Mutating a minibinder against a Rieske protein

The target, a Rieske (2Fe-2S) protein from Acidicapsa, or possibly one domain of it: MPELVRICAEAELPREGEVCEMADGALCVARVNGEIAVMSNVCPHNEGPLGQGMVEDGRVVCPYHGWAFDVKTGAALHNPTARVPIFEAVVRDGQLLVRPPERPE

The starting binder, 90 residues long: SKELKKVVKEVAKKNGKTYEEMEAIFAAGGVELDDSYEKRLMAETEEDLEVSISGFSRLLANPSKFSPKMLLLIEGFRNIMKMMLDLKQQ

Predicted structure:
């Protein structure tokens, strides 16, 4: 398993019901029901920036394609086989730490 | 195509923009309004287009969450996908 990587200070995290981009546009970070969710910022449909969308009913809605992805599972609402990668994330010592994806090689 | 350009012109006129201003707004978002874009849309299923249109409608129902430029993009995308869905249903 890859090591946790520091992404940002806790103070930079989004407010409840908000979403933003982190890590130079690589990550989409949202706060839903008091919990921080971290996912890939790349919409699997055709690469729209998820962190520029909005949160609705525990899902991030892509502003380029209108698809909604569950923040816990990454699954698209209408098609659960369409998934956004979800990353393990913890807040420790005032920092957001994220476990990056394993490389496919 | 003539249909794509017509849809974008209608969105532009509604919002007090020229076609060229709308084209620039799309380009700033990384989207070129060309044959390749239209081909990708034609490859979408009707179900996927309907889901996209519904999602855009929910975004537009929350205009305070977006910049004016992002709202124009979202409205443009929705109308373009409605045009494509209409063509597929003929």
């Amino acid at each position: 398993m890859p090591e946790l990587v520091r992404i940002c200070a806790e103070a930079e995290l989004p407010r409840e019901g908000e979403v933003c981009e982190m890590a130079d546009g690589a990550l989409c970070v949202a706060r839903v029901n008091g919990e921080i969710a971290v996912m890939s910022n790349v919409c699997p449909h055709n690469e729209g920036p998820l962190g520029q969308g909005m949160v609705e009913d525990g899902r991030v809605v892509c502003p380029y394609h209108g698809w909604a992805f569950d923040v816990k599972t990454g699954a698209a609402l209408h098609n659960p086989t369409a998934r956004v990668p979800i990353f393990e994330a913890v807040v420790r010592d005032g920092q957001l730490l994220v476990r990056p994806p394993e490389r496919p090689e | 195509s003539k249909e794509l350009k017509k849809v974008v012109k209608e969105v532009a006129k509604k919002n007090g923009k020229t076609y060229e201003e709308m084209e620039a707004i799309f380009a700033a978002g990384g989207v070129e309004l060309d044959d390749s874009y239209e081909k990708r849309l034609m490859a979408e299923t009707e179900e996927d287009l309907e889901v996209s249109i519904s999602g855009f409608s929910r975004l537009l129902a929350n205009p305070s969450k977006f910049s004016p430029k992002m709202l124009l993009l979202i409205e443009g995308f929705r109308n373009i996908m409605k045009m494509m869905l209409d063509l597929k249903q003929q």

The target's site comprises loop residues His45, Asn46, Pro49, Gly53, Pro63, Tyr64, His65 and His78, strand residues Met54, Glu56, Val61, Cys62, Gly66 and Trp67, and helical Gln52. No binder here has been made or tested; all structures and binding effects are predictions. Each variant is compared with the template, the best design so far, which changes only where stated.

1. Q: Binder Phe77, in helix 5, packs on target Tyr64. Is Phe77Trp bad news for binding? A: Yes, very bad news, as predicted. The binder has no reliable placement, perhaps because the larger indole cannot fit here.

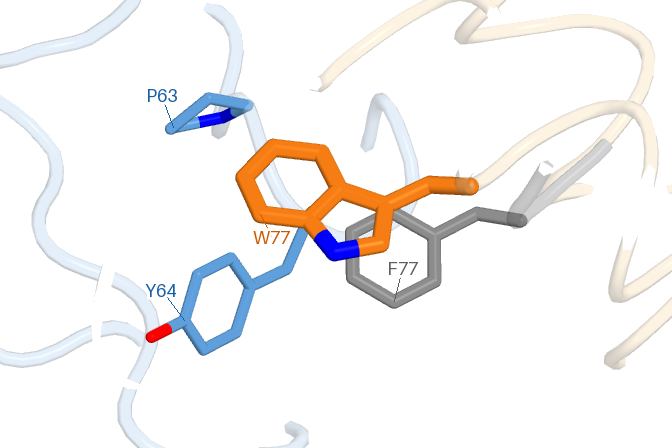
Phe77Trp beside target Pro63 and Tyr64, with the old side chain gray, the new one orange and target residues blue. In every panel, a dashed line is a polar contact in that particular model; the text follows the consensus of the predictions, so the two can differ.

2. Q: Binder Arg40, in helix 3, makes no lasting target contact. Does Arg40Trp make the binder less sticky? A: No, it is predicted to be stickier. Trp40 packs on target His45, Asn46 and His65, and binder Ile74 gains contact with target Pro63. The broad ring probably covers surface that arginine left unused. This variant becomes the template.

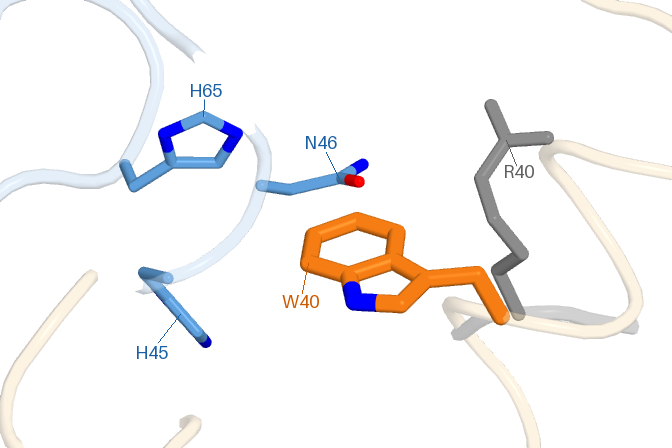
Arg40Trp beside target His45, Asn46 and His65.

3. Q: Binder Asp48, in helix 4, packs on target Trp67 and hydrogen-bonds to His78. Does Asp48Glu favour or disfavour binding? A: It disfavours predicted binding. Glu48 keeps the packing but loses the hydrogen bond. The charge is unchanged, so the extra methylene probably misplaces the carboxylate.

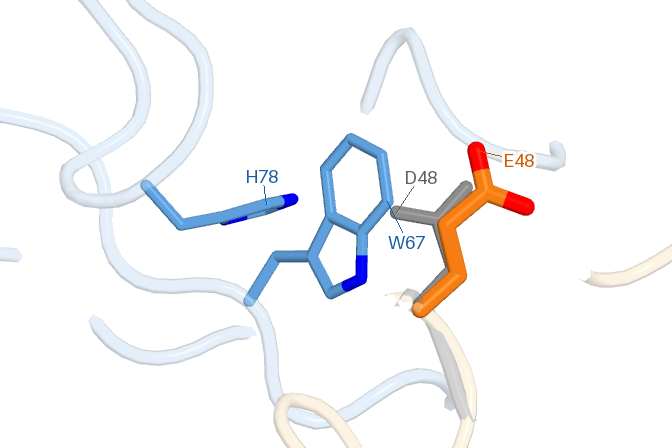
Asp48Glu beside target Trp67 and His78.

4. Q: Binder Met70, in helix 5, lies against target Gln52, Pro63 and Tyr64. Is Met70Arg bad news? A: Yes, modelled binding suffers greatly. No trustworthy complex emerges, plausibly because a charge is costly against the proline and tyrosine rings.

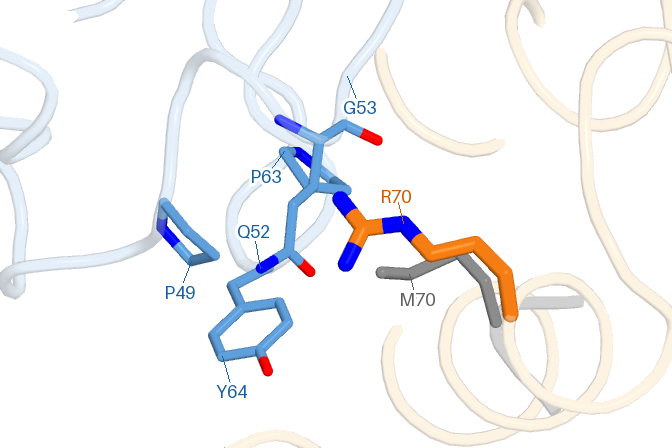
Met70Arg laid onto the template's pose, beside target Pro49, Gln52, Gly53, Pro63 and Tyr64.

5. Q: Binder Phe56, in helix 4, packs on target Tyr64, His65 and Gly66. Is the Phe56Met variant less sticky? A: No, it is expected to be stickier. Met56 still meets target Tyr64 and His65, while binder Leu59 reaches target Gly66, and binder Phe77 and Met81 reach target His65. Binder Ser52 loses its hydrogen bond to the target's His65 backbone, and binder Arg58 and Met70 lose packing on target Glu56 and Tyr64, respectively. A slimmer, flexible side chain may let its neighbours settle better. The template now carries Arg40Trp+Phe56Met.

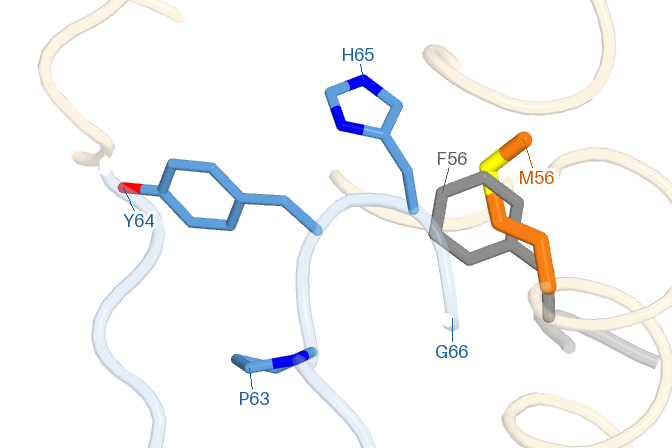
Phe56Met beside target Pro63, Tyr64, His65 and Gly66.

6. Q: Binder Arg58, in helix 4, forms a salt bridge with target Glu56. Does Arg58Tyr favour or disfavour binding? A: It strongly disfavours computed binding. The binder's position becomes uncertain, probably because neutral tyrosine cannot replace the charge pair.

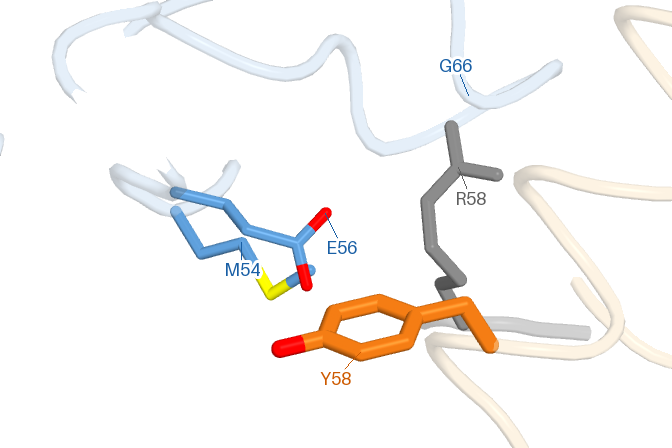
Arg58Tyr laid onto the template's pose, beside target Met54, Glu56 and Gly66.

7. Q: Binder Ser52, in helix 4, hydrogen-bonds to target Trp67. Is Ser52Pro bad news? A: Yes, predicted binding is far poorer, with no dependable docking. Proline lacks the hydroxyl and may also distort the helix.

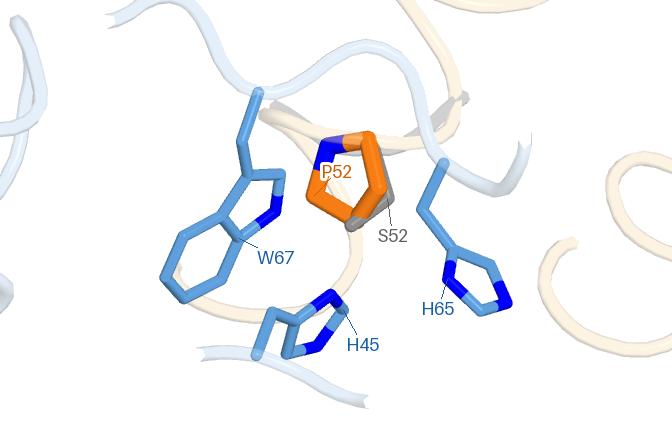
Ser52Pro laid onto the template's pose, beside target His45, His65 and Trp67.

8. Q: Binder Arg58 pairs with target Glu56. Does Arg58Lys reduce stickiness? A: No, the two are modelled as about equally sticky. Lys58 keeps the salt bridge and packs on the glutamate, suggesting that positive charge is what matters. Binder Tyr37 and Ser52 gain hydrogen bonds to target His65, while binder Leu59 and Met70 lose contact with target Gly66 and Pro63, respectively. The template keeps arginine.

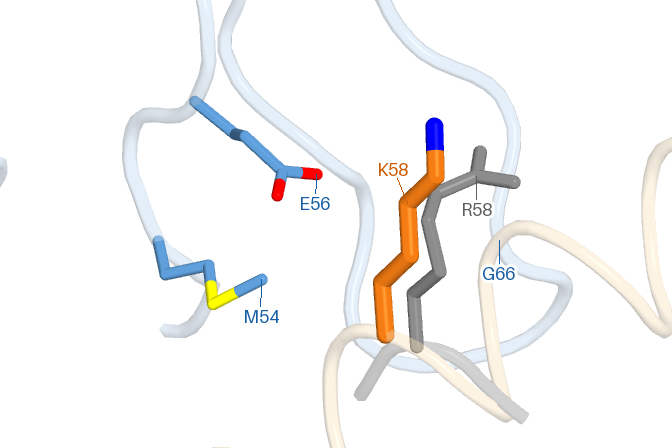
Arg58Lys beside target Met54, Glu56 and Gly66.

9. Q: Binder Ile74, in helix 5, only grazes target Pro63. Does Ile74Ala favour or disfavour binding? A: It strongly disfavours predicted binding. Ala74 has no steady hold on the target, and binder Leu59 loses target Gly66. Such small changes hardly explain the drop; isoleucine may support the binder's own packing.

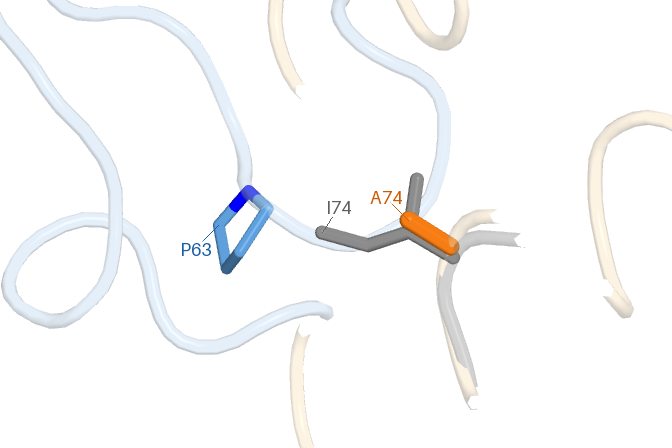
Ile74Ala beside target Pro63.

10. Q: Binder Glu44, in a loop, hydrogen-bonds to target His45. Is Glu44Leu bad news? A: Yes, expected binding falls sharply. Leu44 merely brushes the histidine, and the contacts elsewhere shift much as with Arg58Lys. Since that variant holds its ground, the lost hydrogen bond is the likelier cause.

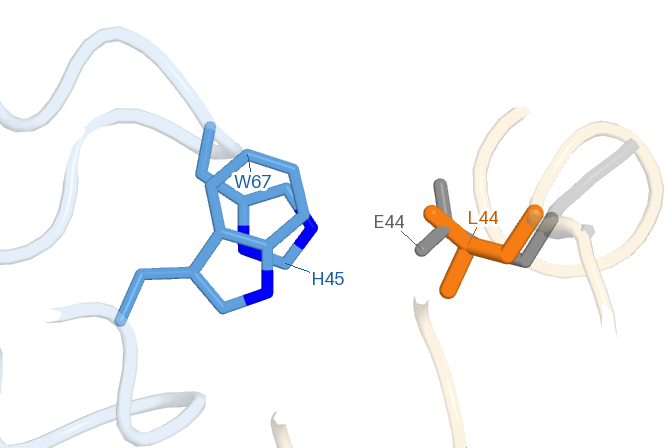
Glu44Leu beside target His45 and Trp67.

11. Q: Binder Phe66, in a loop, packs on target Gly53 and Met54. Does Phe66Tyr make the binder less sticky? A: Yes, far less sticky in the prediction. Tyr66 hydrogen-bonds to the backbone of target Gly53 but loses the packing. Binder Leu59, Lys65 and Met70 also shed contacts, though binder Tyr37 and Ser52 gain some with target His65. Accommodating the hydroxyl probably displaces a well-seated ring.

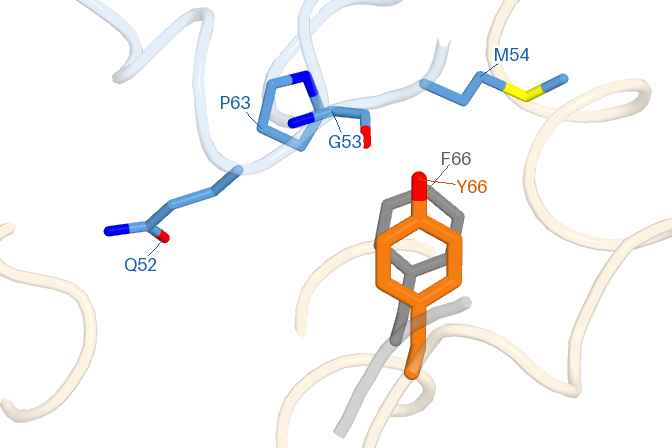
Phe66Tyr beside target Gln52, Gly53, Met54 and Pro63.

12. Q: Binder Gly29, in helix 2, hydrogen-bonds through its backbone to target Tyr64. Does Gly29Arg favour or disfavour binding? A: It favours predicted binding. The backbone bond goes, but Arg29 packs on target Tyr64 and hydrogen-bonds to Gln52. Its long stem and polar tip seem to suit this mixed surface. Gly29Arg joins the template.

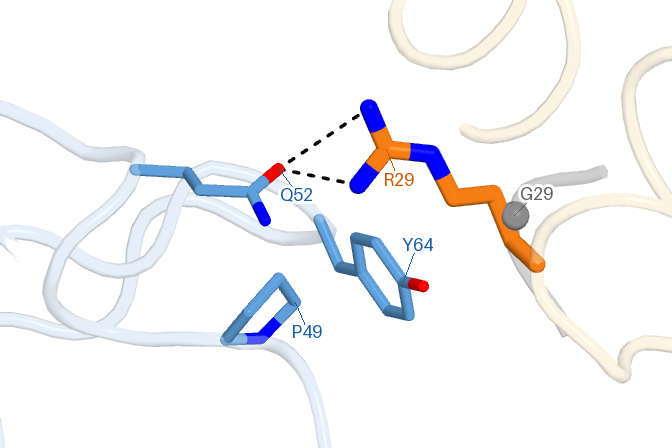
Gly29Arg beside target Pro49, Gln52 and Tyr64.

13. Q: Binder Ser52 still hydrogen-bonds to target Trp67. Is Ser52Tyr bad news? A: Yes, very bad news for modelled binding. No convincing arrangement is found. Tyrosine has a hydroxyl, but at the end of a ring probably too bulky for this spot.

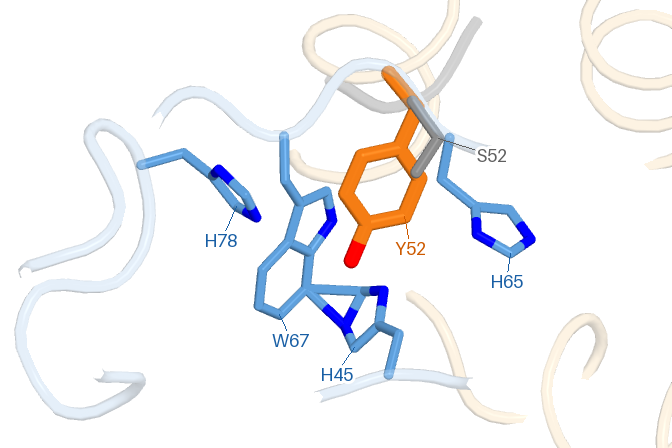
Ser52Tyr beside target His45, His65, Trp67 and His78.

14. Q: Binder Arg58 retains its salt bridge to target Glu56. Is the Arg58Pro variant less sticky? A: Yes, it is computed to be much less sticky. Pro58 touches the glutamate without a salt bridge, and binder Leu59 loses target Gly66. As with tyrosine, the missing charge is the likely cause, perhaps compounded by helix strain.

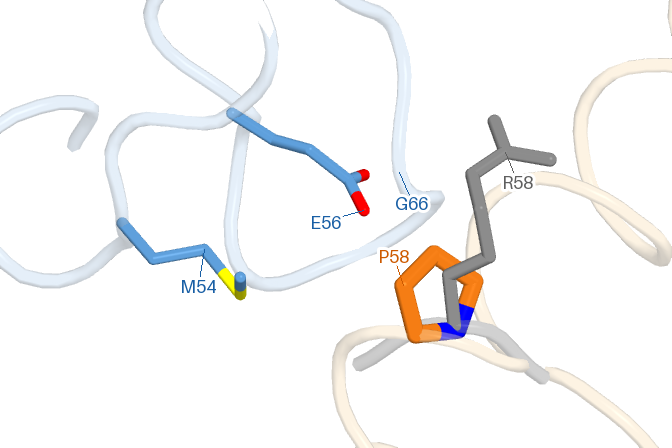
Arg58Pro beside target Met54, Glu56 and Gly66.

15. Q: Binder Arg29 hydrogen-bonds to target Gln52 and packs on Tyr64. Does Arg29Trp favour or disfavour binding? A: It disfavours expected binding. Yet Trp29 keeps both interactions, packs on target Pro49 and restores the backbone bond to target Tyr64, which binder Val31 now also touches. These richer contacts do not explain the decline.

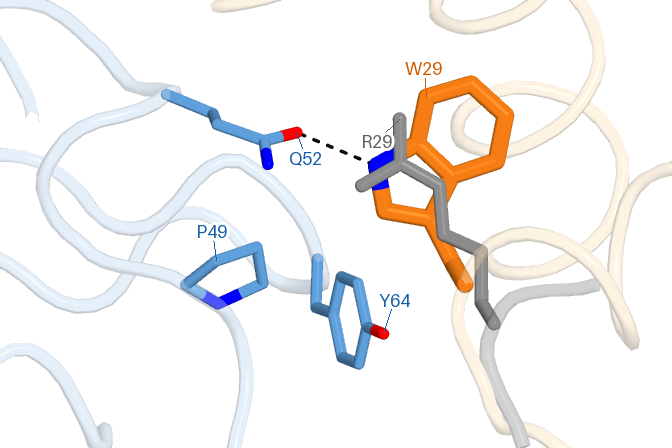
Arg29Trp beside target Pro49, Gln52 and Tyr64.

16. Q: Binder Met56 packs on target Tyr64 and His65. Is Met56Trp bad news? A: Yes, predicted binding is far worse, and the complex cannot be placed reliably. Methionine, phenylalanine and tryptophan fare progressively worse here, suggesting limited room.

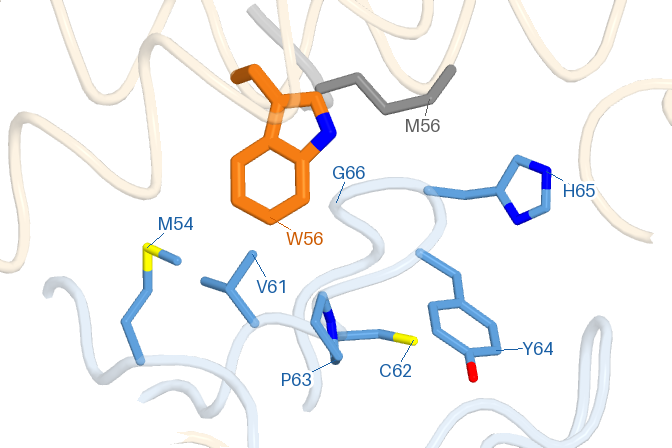
Met56Trp beside target Met54 and the stretch from Val61 to Gly66.

17. Q: Binder Met70 now packs on target Pro63. Does Met70Ile reduce stickiness? A: Yes, the binder is modelled as less sticky. Ile70 makes no persistent target contact. Though nonpolar, the shorter, branched side chain apparently lacks methionine's reach.

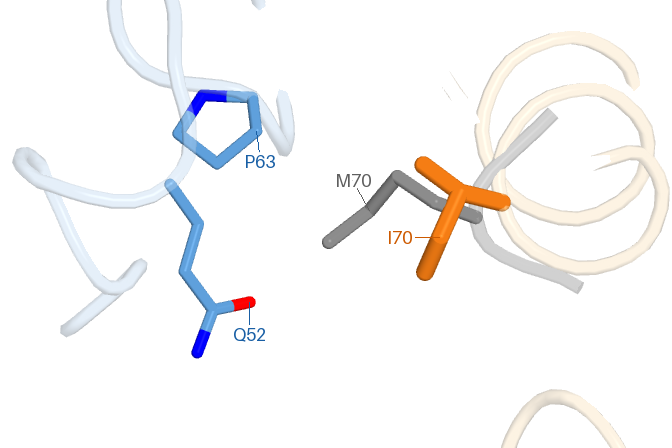
Met70Ile beside target Gln52 and Pro63.

18. Q: Binder Met81, in helix 5, packs on target His65. Does Met81Phe favour or disfavour binding? A: It does neither appreciably, by prediction. Phe81 keeps that contact and adds target His45, so there seems to be room for a ring but little reward. The template keeps methionine.

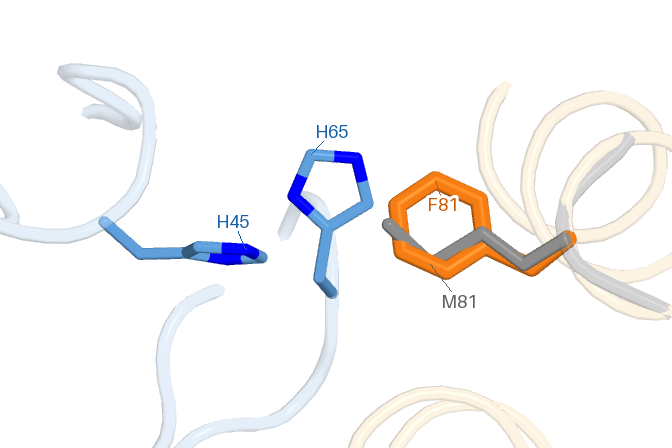
Met81Phe beside target His45 and His65.

The best design is Gly29Arg+Arg40Trp+Phe56Met, with a confidently modelled interface and far better predicted binding than the start: SKELKKVVKEVAKKNGKTYEEMEAIFAARGVELDDSYEKWLMAETEEDLEVSISGMSRLLANPSKFSPKMLLLIEGFRNIMKMMLDLKQQ

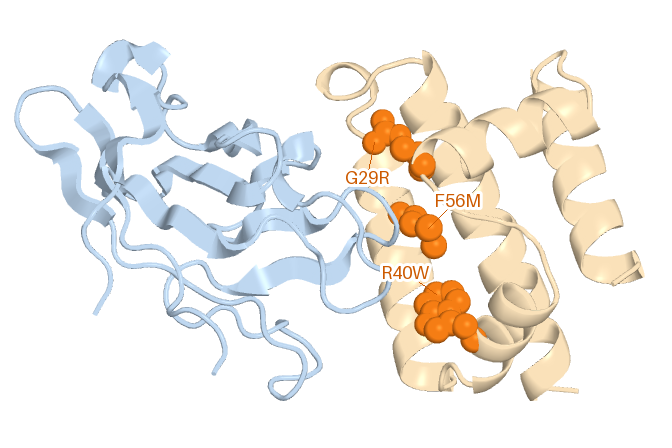
The final complex, with the target pale blue, the binder pale orange and the side chains of Arg29, Trp40 and Met56 as orange spheres.

On this target, the predictions favour closely fitted nonpolar packing around the Pro63 to His65 loop. The binder supplies it with flexible methionines at 56 and 70, Phe77, and methionine or phenylalanine at 81, probably supported by Ile74. Binder Trp40 covers target His45 and Asn46, and binder Phe66 covers target Gly53 and Met54. Binder Leu59 also lies across target Met54, Val61, Pro63 and Gly66, though no variant probes it.

The favoured polar contacts are specific: binder Arg29 to target Gln52, binder Glu44 to target His45, the short binder Asp48 to target His78, the small binder Ser52 to target Trp67, and arginine or lysine at binder 58 to target Glu56.

In the binder, the predictions argue against tryptophan at 29, 56 or 77, tyrosine at 52 or 66, proline in helix 4 at 52 or 58, charge or branching at 70, and a small residue at 74. They also discourage lengthening Asp48, making position 44 nonpolar or removing the charge at 58. Extra contacts alone do not ensure better predicted binding.